Scientist: The target is a DUF1918 domain-containing protein from Actinomycetota, possibly just one domain of it: MTAQVGDKIIVESERAGQPGREGEVEEVVHDDPPRYRVRWTDGRTTIFAPTAGVARIEPKKRKKAKTAS

The starting design is an 88-residue minibinder: MSMLVRIIIEIQRLVDGIADNEKLQIVIVDGFEILLKLAKSKDSKDLLRKKRYIFRQIRNANISEKNRKDLIIEIDKLKNYVYRKYAQ

A model of the two together, with the target as the first chain:
């Protein structure tokens, strides 16, 4: 699982009926193993690891959708 | 959702309580994979040693006693889970 700056990180709640967390990748601290600095919607910025598939990444729109003819 | 995933999500949420201590955050976050790797390789001595290292970093950090207690509890839970699942 690989993210870039600007991508959205979505973490599900471990408790039923509670909302999960959303954040935006501010920095890729390490590529391997992947470690990100994430700004969460509550305003906090913390180091996050996508270990064991705890998160889903929603890519920000990028220029690499170029099937150039 | 697996129990491993639930424990890791809770620890990541507790990391919010130490948002001003990036070095400790890295120690905790890196610790997840190291504890899992050591449990899977059945290296119980190094598994215990790594947990003790993480606890020492938490114990020595300038963080609230609530954050310290919660982190220690959840990381001990992680170590025990991966030990039971893999290292036995």
């Amino acid at each position: 699982m690989t993210a870039q700056v600007g991508d959205k990180i979505i973490v599900e709640s471990e408790r039923a009926g509670q909302p999960g967390r959303e954040g935006e990748v501010e920095e890729v601290v390490h590529d391997d193993p992947p470690r990100y600095r994430v700004r969460w919607t509550d305003g906090r910025t913390t180091i996050f690891a996508p270990t064991a598939g705890v998160a889903r990444i929603e890519p920000k729109k990028r220029k690499k959708a170029k099937t150039a003819s | 959702m697996s129990m491993l995933v639930r424990i890791i999500i809770e620890i990541q949420r507790l990391v919010d309580g130490i948002a001003d201590n990036e070095k400790l955050q890295i120690v905790i976050v890196d610790g997840f994979e190291i504890l899992l790797k050591l449990a899977k390789s059945k290296d119980s001595k190094d598994l215990l040693r790594k947990k003790r290292y993480i606890f020492r970093q938490i114990r020595n950090a300038n963080i609230s006693e609530k954050n310290r207690k919660d982190l220690i509890i959840e990381i001990d839970k992680l170590k025990n889970y991966v030990y039971r699942k893999y290292a036995q």

What site does it cover?

Colleague: A patch of strands and loops. Binder helix 1 lies against target V11, E14 and V54, reaching to R21 and T46. Helix 2 covers target I47 and A49 and pairs acidic side chains with target R35 and R37. All structures and binding effects here are computed, not measured.

Scientist: What does R13D do in helix 1?

Colleague: The modelled interaction gets weaker. Binder R13 sits near the like charge of target R15, so an acid might seem suitable, yet the mutant cannot be placed reliably. The contacts don't explain this. The start remains our working design.

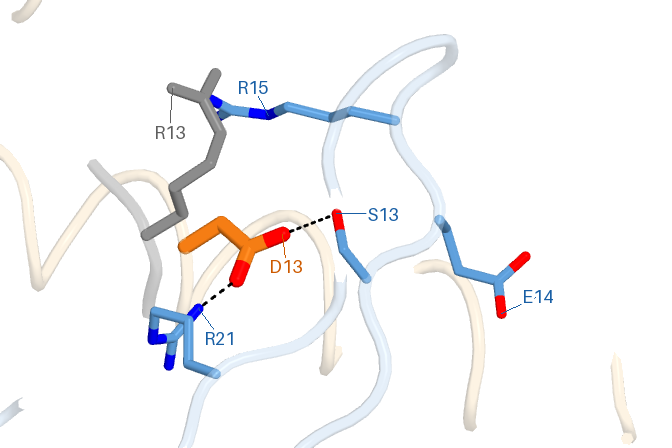
R13D near target E14, R15 and R21, with the old side chain gray, the new one orange and target residues blue. These views use one predicted model apiece and draw its polar contacts as dashes; a bond that most other predictions lack is treated as absent in the text.

Scientist: And M1S/I26F?

Colleague: The predicted interaction becomes much stronger, and both mutations enter the working design. In helix 2, I26 touches only target I47, whereas F26 also reaches target V29 and R35. The ring plausibly covers more nonpolar surface. Binder residue 1 only grazes the target before and after, but the two effects aren't separated.

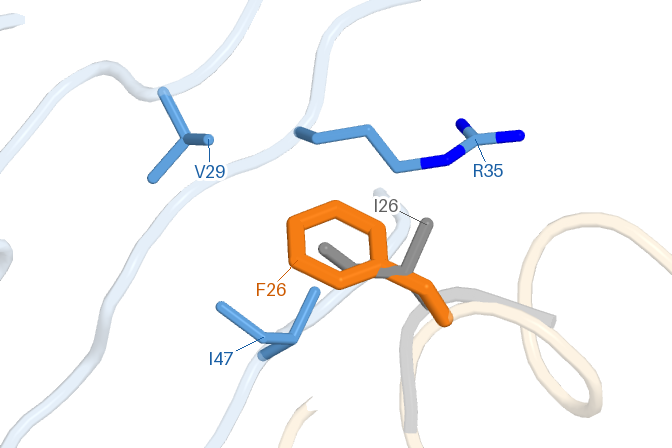
I26F beside target V29, R35 and I47.

Scientist: What about R13H/A19G/F26L?

Colleague: That greatly weakens the modelled interaction. In the working design, R13 hydrogen-bonds to the backbone of target P19 and leans on target R21, while loop residue A19 touches target R44. Disturbing these contacts or losing the F26 ring could be responsible, but the mutant has no dependable placement to inspect.

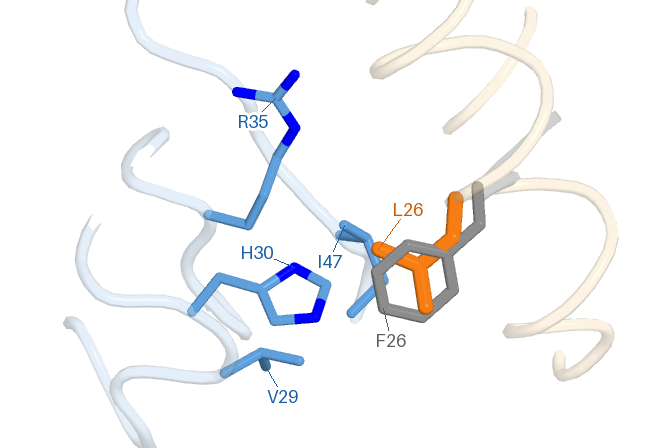
F26L with target V29, H30, R35 and I47.

Scientist: Does E33D change anything?

Colleague: The computed interaction stays about the same, so E33 is retained. The shorter helix 2 acid keeps the salt bridge to target R35 but loses the hydrogen bond to target T51, suggesting that charge matters more here than that bond.

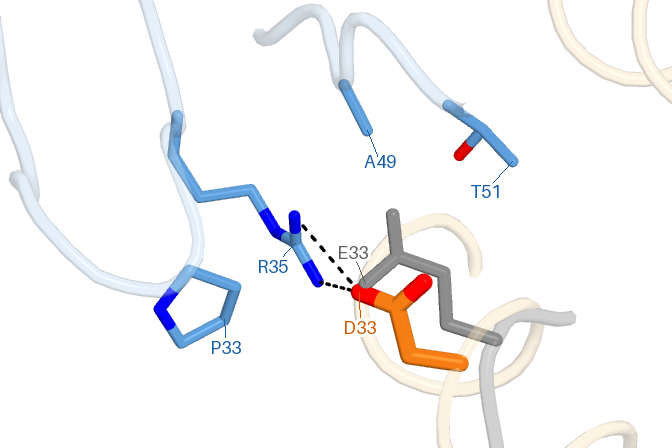
E33D near target P33, R35 and T51.

Scientist: How does R6A/R13T/E33K fare?

Colleague: The modelled interaction is far weaker, and the binder's position becomes uncertain. Alanine removes the long side chain resting against target E14, threonine lacks the reach of binder R13, and lysine replaces an acid paired with target R35. Repulsion there is plausible, though any of the mutations could contribute.

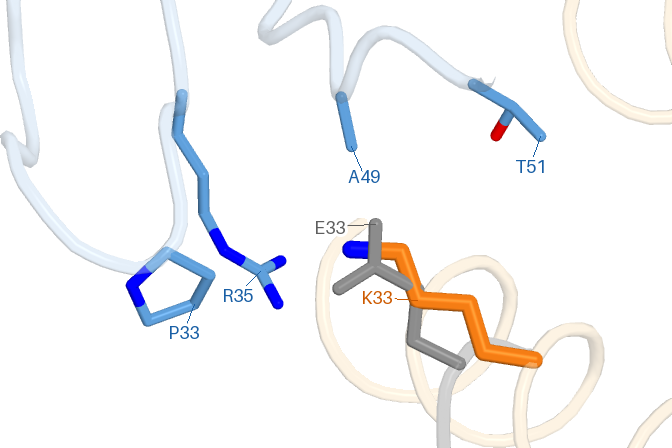
E33K alongside target P33, R35 and T51.

Scientist: What happens with E10F/D30T?

Colleague: Predicted binding weakens sharply, with no trustworthy arrangement of the complex. Binder E10 only brushes target R15, while D30 in helix 2 forms a salt bridge with target R35. Neutral threonine cannot replace that charge pairing, which may explain the loss, although F10 could also matter.

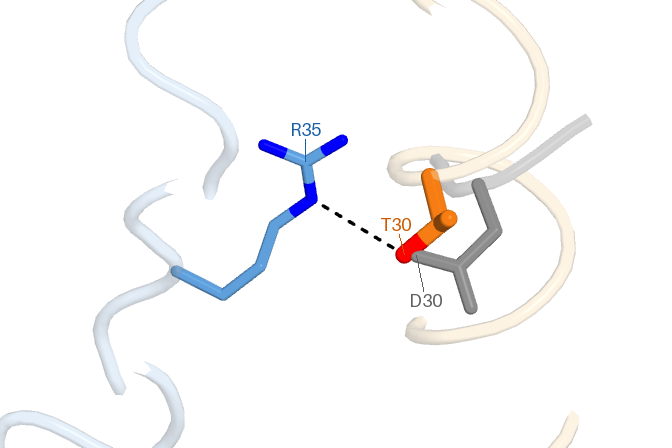
D30T next to target R35.

Scientist: And E10R alone?

Colleague: The modelled interaction is essentially unchanged, and the working design keeps E10. The arginine skims target E14 instead of R15, without forming a salt bridge. Binder F32 and E33 gain packing against target T51, while contacts with target G53 and R44 are lost.

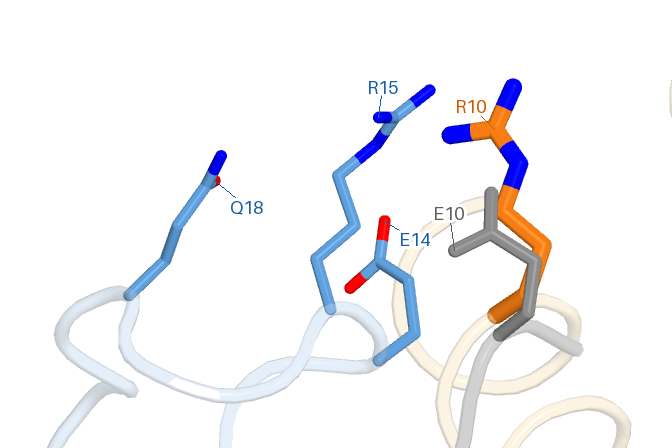
E10R near target E14, R15 and Q18.

Scientist: What comes of R13E/E22W/V29Y?

Colleague: A much weaker predicted interaction, and no reliable placement. The mutations reverse the charge at binder position 13 and remove the E22 salt bridge to target R37. They also put a large ring where binder V29 fits against target R35 and A49. Crowding is possible, but no single cause is isolated.

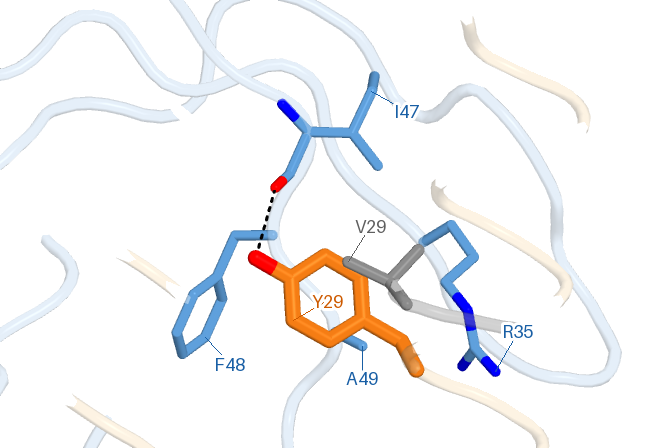
Binder V29Y among target R35, I47, F48 and A49.

Scientist: How about V15F?

Colleague: The modelled interaction gets stronger, and F15 joins the working design. Both side chains meet target T46 from helix 1, and the ring may cover it more fully. Elsewhere, binder F32 gains contact with target T51 while a few other contacts disappear, so that explanation is tentative.

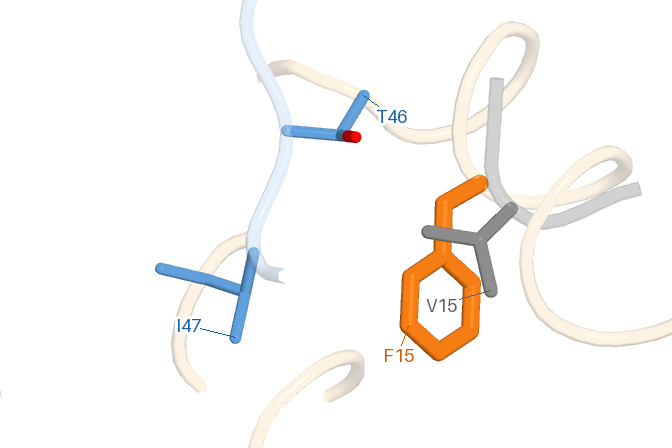
V15F beside target T46 and I47.

Scientist: What does E10R/F32I/D46A do?

Colleague: It strengthens the predicted interaction, and all three mutations carry forward. Binder E10 has no steady partner, but R10 lies against target E14 and forms a salt bridge with it. I32 has less contact with target T51 than F32, while binder E33 now touches and hydrogen-bonds to that threonine. Position 46, in helix 3, has no steady target contact either way. The bridge may help, but E10R alone makes little difference in the earlier design, so context or the accompanying mutations probably matter.

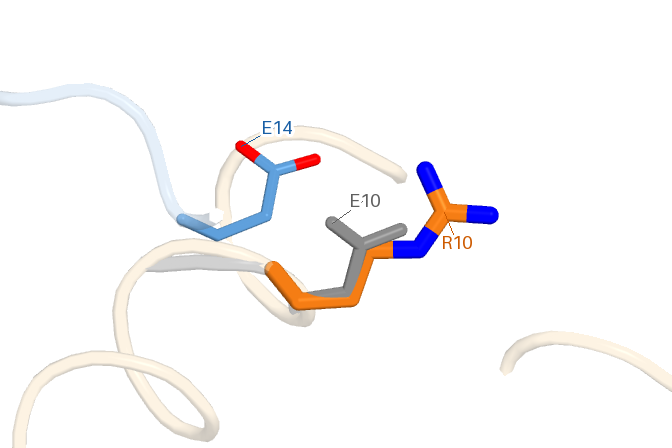
E10R with target E14.

Scientist: And Q12V/F15V/E33R?

Colleague: The computed interaction becomes far weaker, leaving the binding geometry unresolved. Valine cannot reproduce the hydrogen bond from binder Q12 to the backbone of target A49, and F15V undoes a favorable mutation. E33R puts a positive charge where an acid pairs with target R35. Each could plausibly hurt.

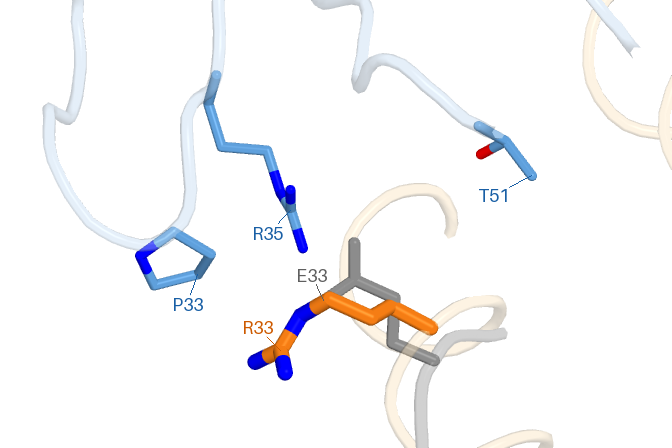
E33R near target P33, R35 and T51.

Scientist: Where does R6N/I8R/D30N lead?

Colleague: To a weaker modelled interaction. N6 still touches target E14, and R8 keeps contact with target V54 while adding a hydrogen bond to target T51. However, N30 trades the salt bridge with target R35 for a hydrogen bond. Binder I9 also loses target V54, and binder Q12 bonds to target T46 instead of A49. These losses may outweigh the gains.

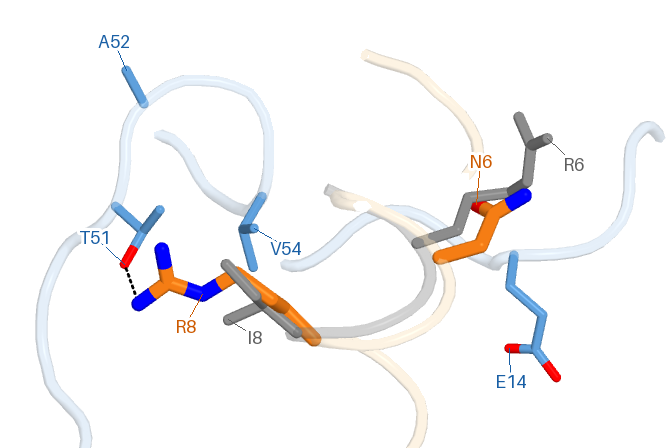
I8R and R6N with target E14, T51, A52 and V54.

Scientist: What about S1R/R6Y/I9L?

Colleague: Predicted binding is much weaker. Binder S1 hydrogen-bonds to target E12, whereas R1 merely grazes target G53. Y6 maintains contact with target E14. L9 retains target V11, E14 and V54 but loses E12. Losing hold of target E12 may contribute, though the contact changes look modest for so large a drop.

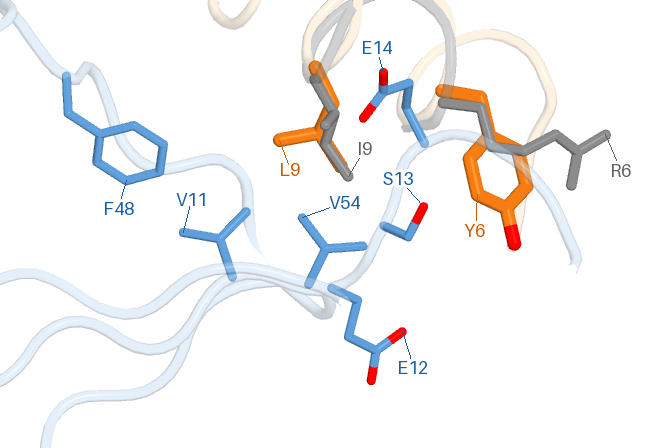
I9L and R6Y near target V11, E12, E14 and V54.

Scientist: How does Q12R/R13A/F55L compare?

Colleague: The modelled interaction weakens greatly. R12 touches target V11 and F48 but lacks glutamine's bond to the target A49 backbone. A13 gives up the contact with target R21, which may be useful despite the like charges. Binder position 55, in helix 3, has no steady target contact before or after, though an effect on the fold is possible.

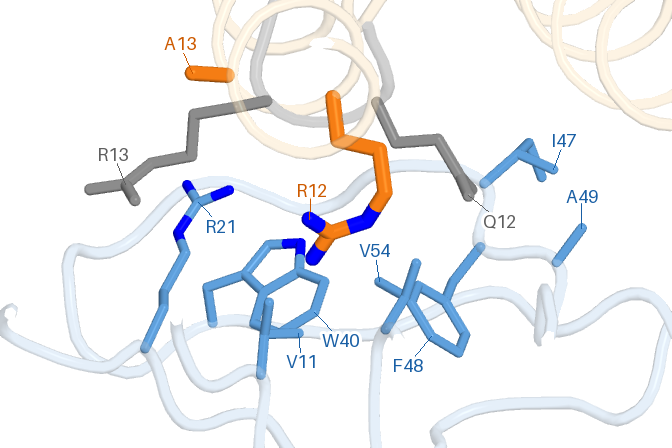
Q12R and R13A with target V11, R21, F48 and A49.

Scientist: And I8L?

Colleague: The predicted interaction gets weaker. Both side chains rest against target V54, but binder S1, Q12 and E33 lose their hydrogen bonds to target E12, A49 and T51, respectively. Leucine's different branching may shift how the binder sits.

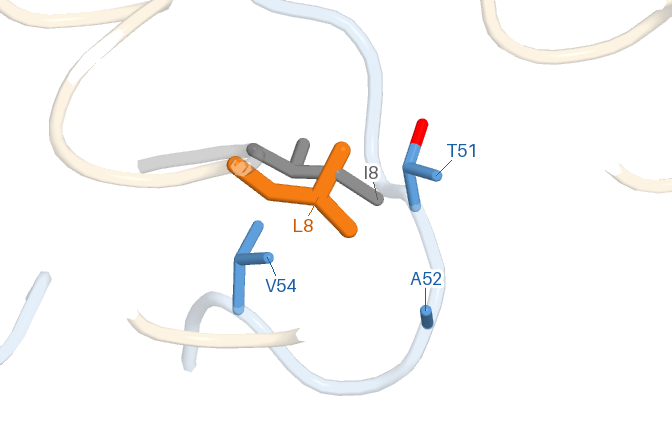
I8L beside target T51, A52 and V54.

Scientist: What does D16E/V29L give?

Colleague: A weaker computed interaction. E16 keeps the salt bridge to target R21 and stays near the like charge of target D42, but rests against R21 instead of target R44. L29 adds target I47 to its contacts, while binder E33 shifts its packing from target T51 to P33. The longer side chains may fit less well, but their effects aren't separated.

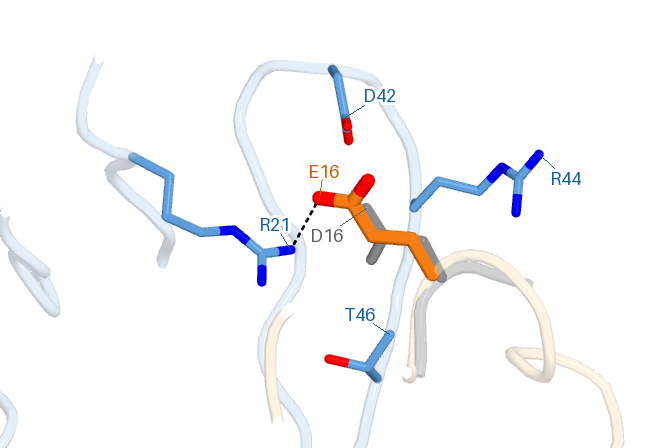
D16E among target R21, D42, R44 and T46.

Scientist: Which design is best overall?

Colleague: The one carrying M1S/E10R/V15F/I26F/F32I/D46A, with a confidently predicted interface and a much stronger modelled interaction than the start: SSMLVRIIIRIQRLFDGIADNEKLQFVIVDGIEILLKLAKSKDSKALLRKKRYIFRQIRNANISEKNRKDLIIEIDKLKNYVYRKYAQ

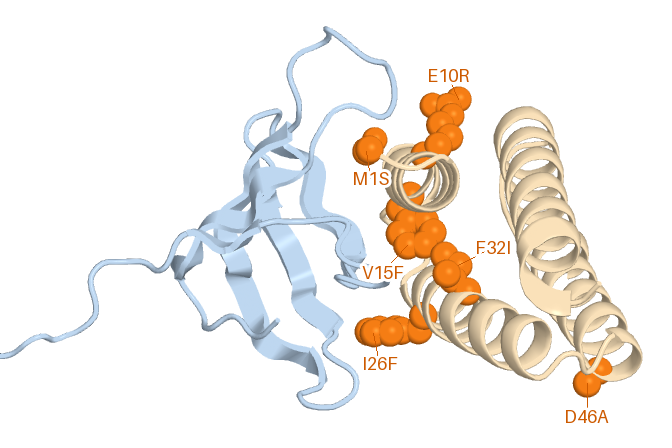
The whole final complex, with the target pale blue, the binder pale orange and side chains that differ from the start as orange spheres.

Scientist: So what does this target want from a binder?

Colleague: The predictions favor two helices combining fitted nonpolar contacts with complementary charges. Aromatic rings suit binder position 15, over target T46, and apparently position 26, against target V29, R35 and I47. Binder V5, I8 and I9 cover target V54, and a compact binder V29 sits against target A49.

They also favor acids at binder positions 30 and 33 for target R35, at 22 for target R37 and at 16 for target R21. Binder Q12 and Q25 hydrogen-bond to the target backbone, S1 bonds to target E12, and R10 can pair with target E14. Arginine is preferred at binder position 13 despite its positive neighbors.

The clearest things to avoid, because they weaken predicted binding on their own, are aspartate at binder position 13 and leucine at 8. With less certainty, since the mutations come in groups, the predictions also disfavor replacing binder Q12, enlarging binder V29, and neutralizing or reversing the acids facing target R35.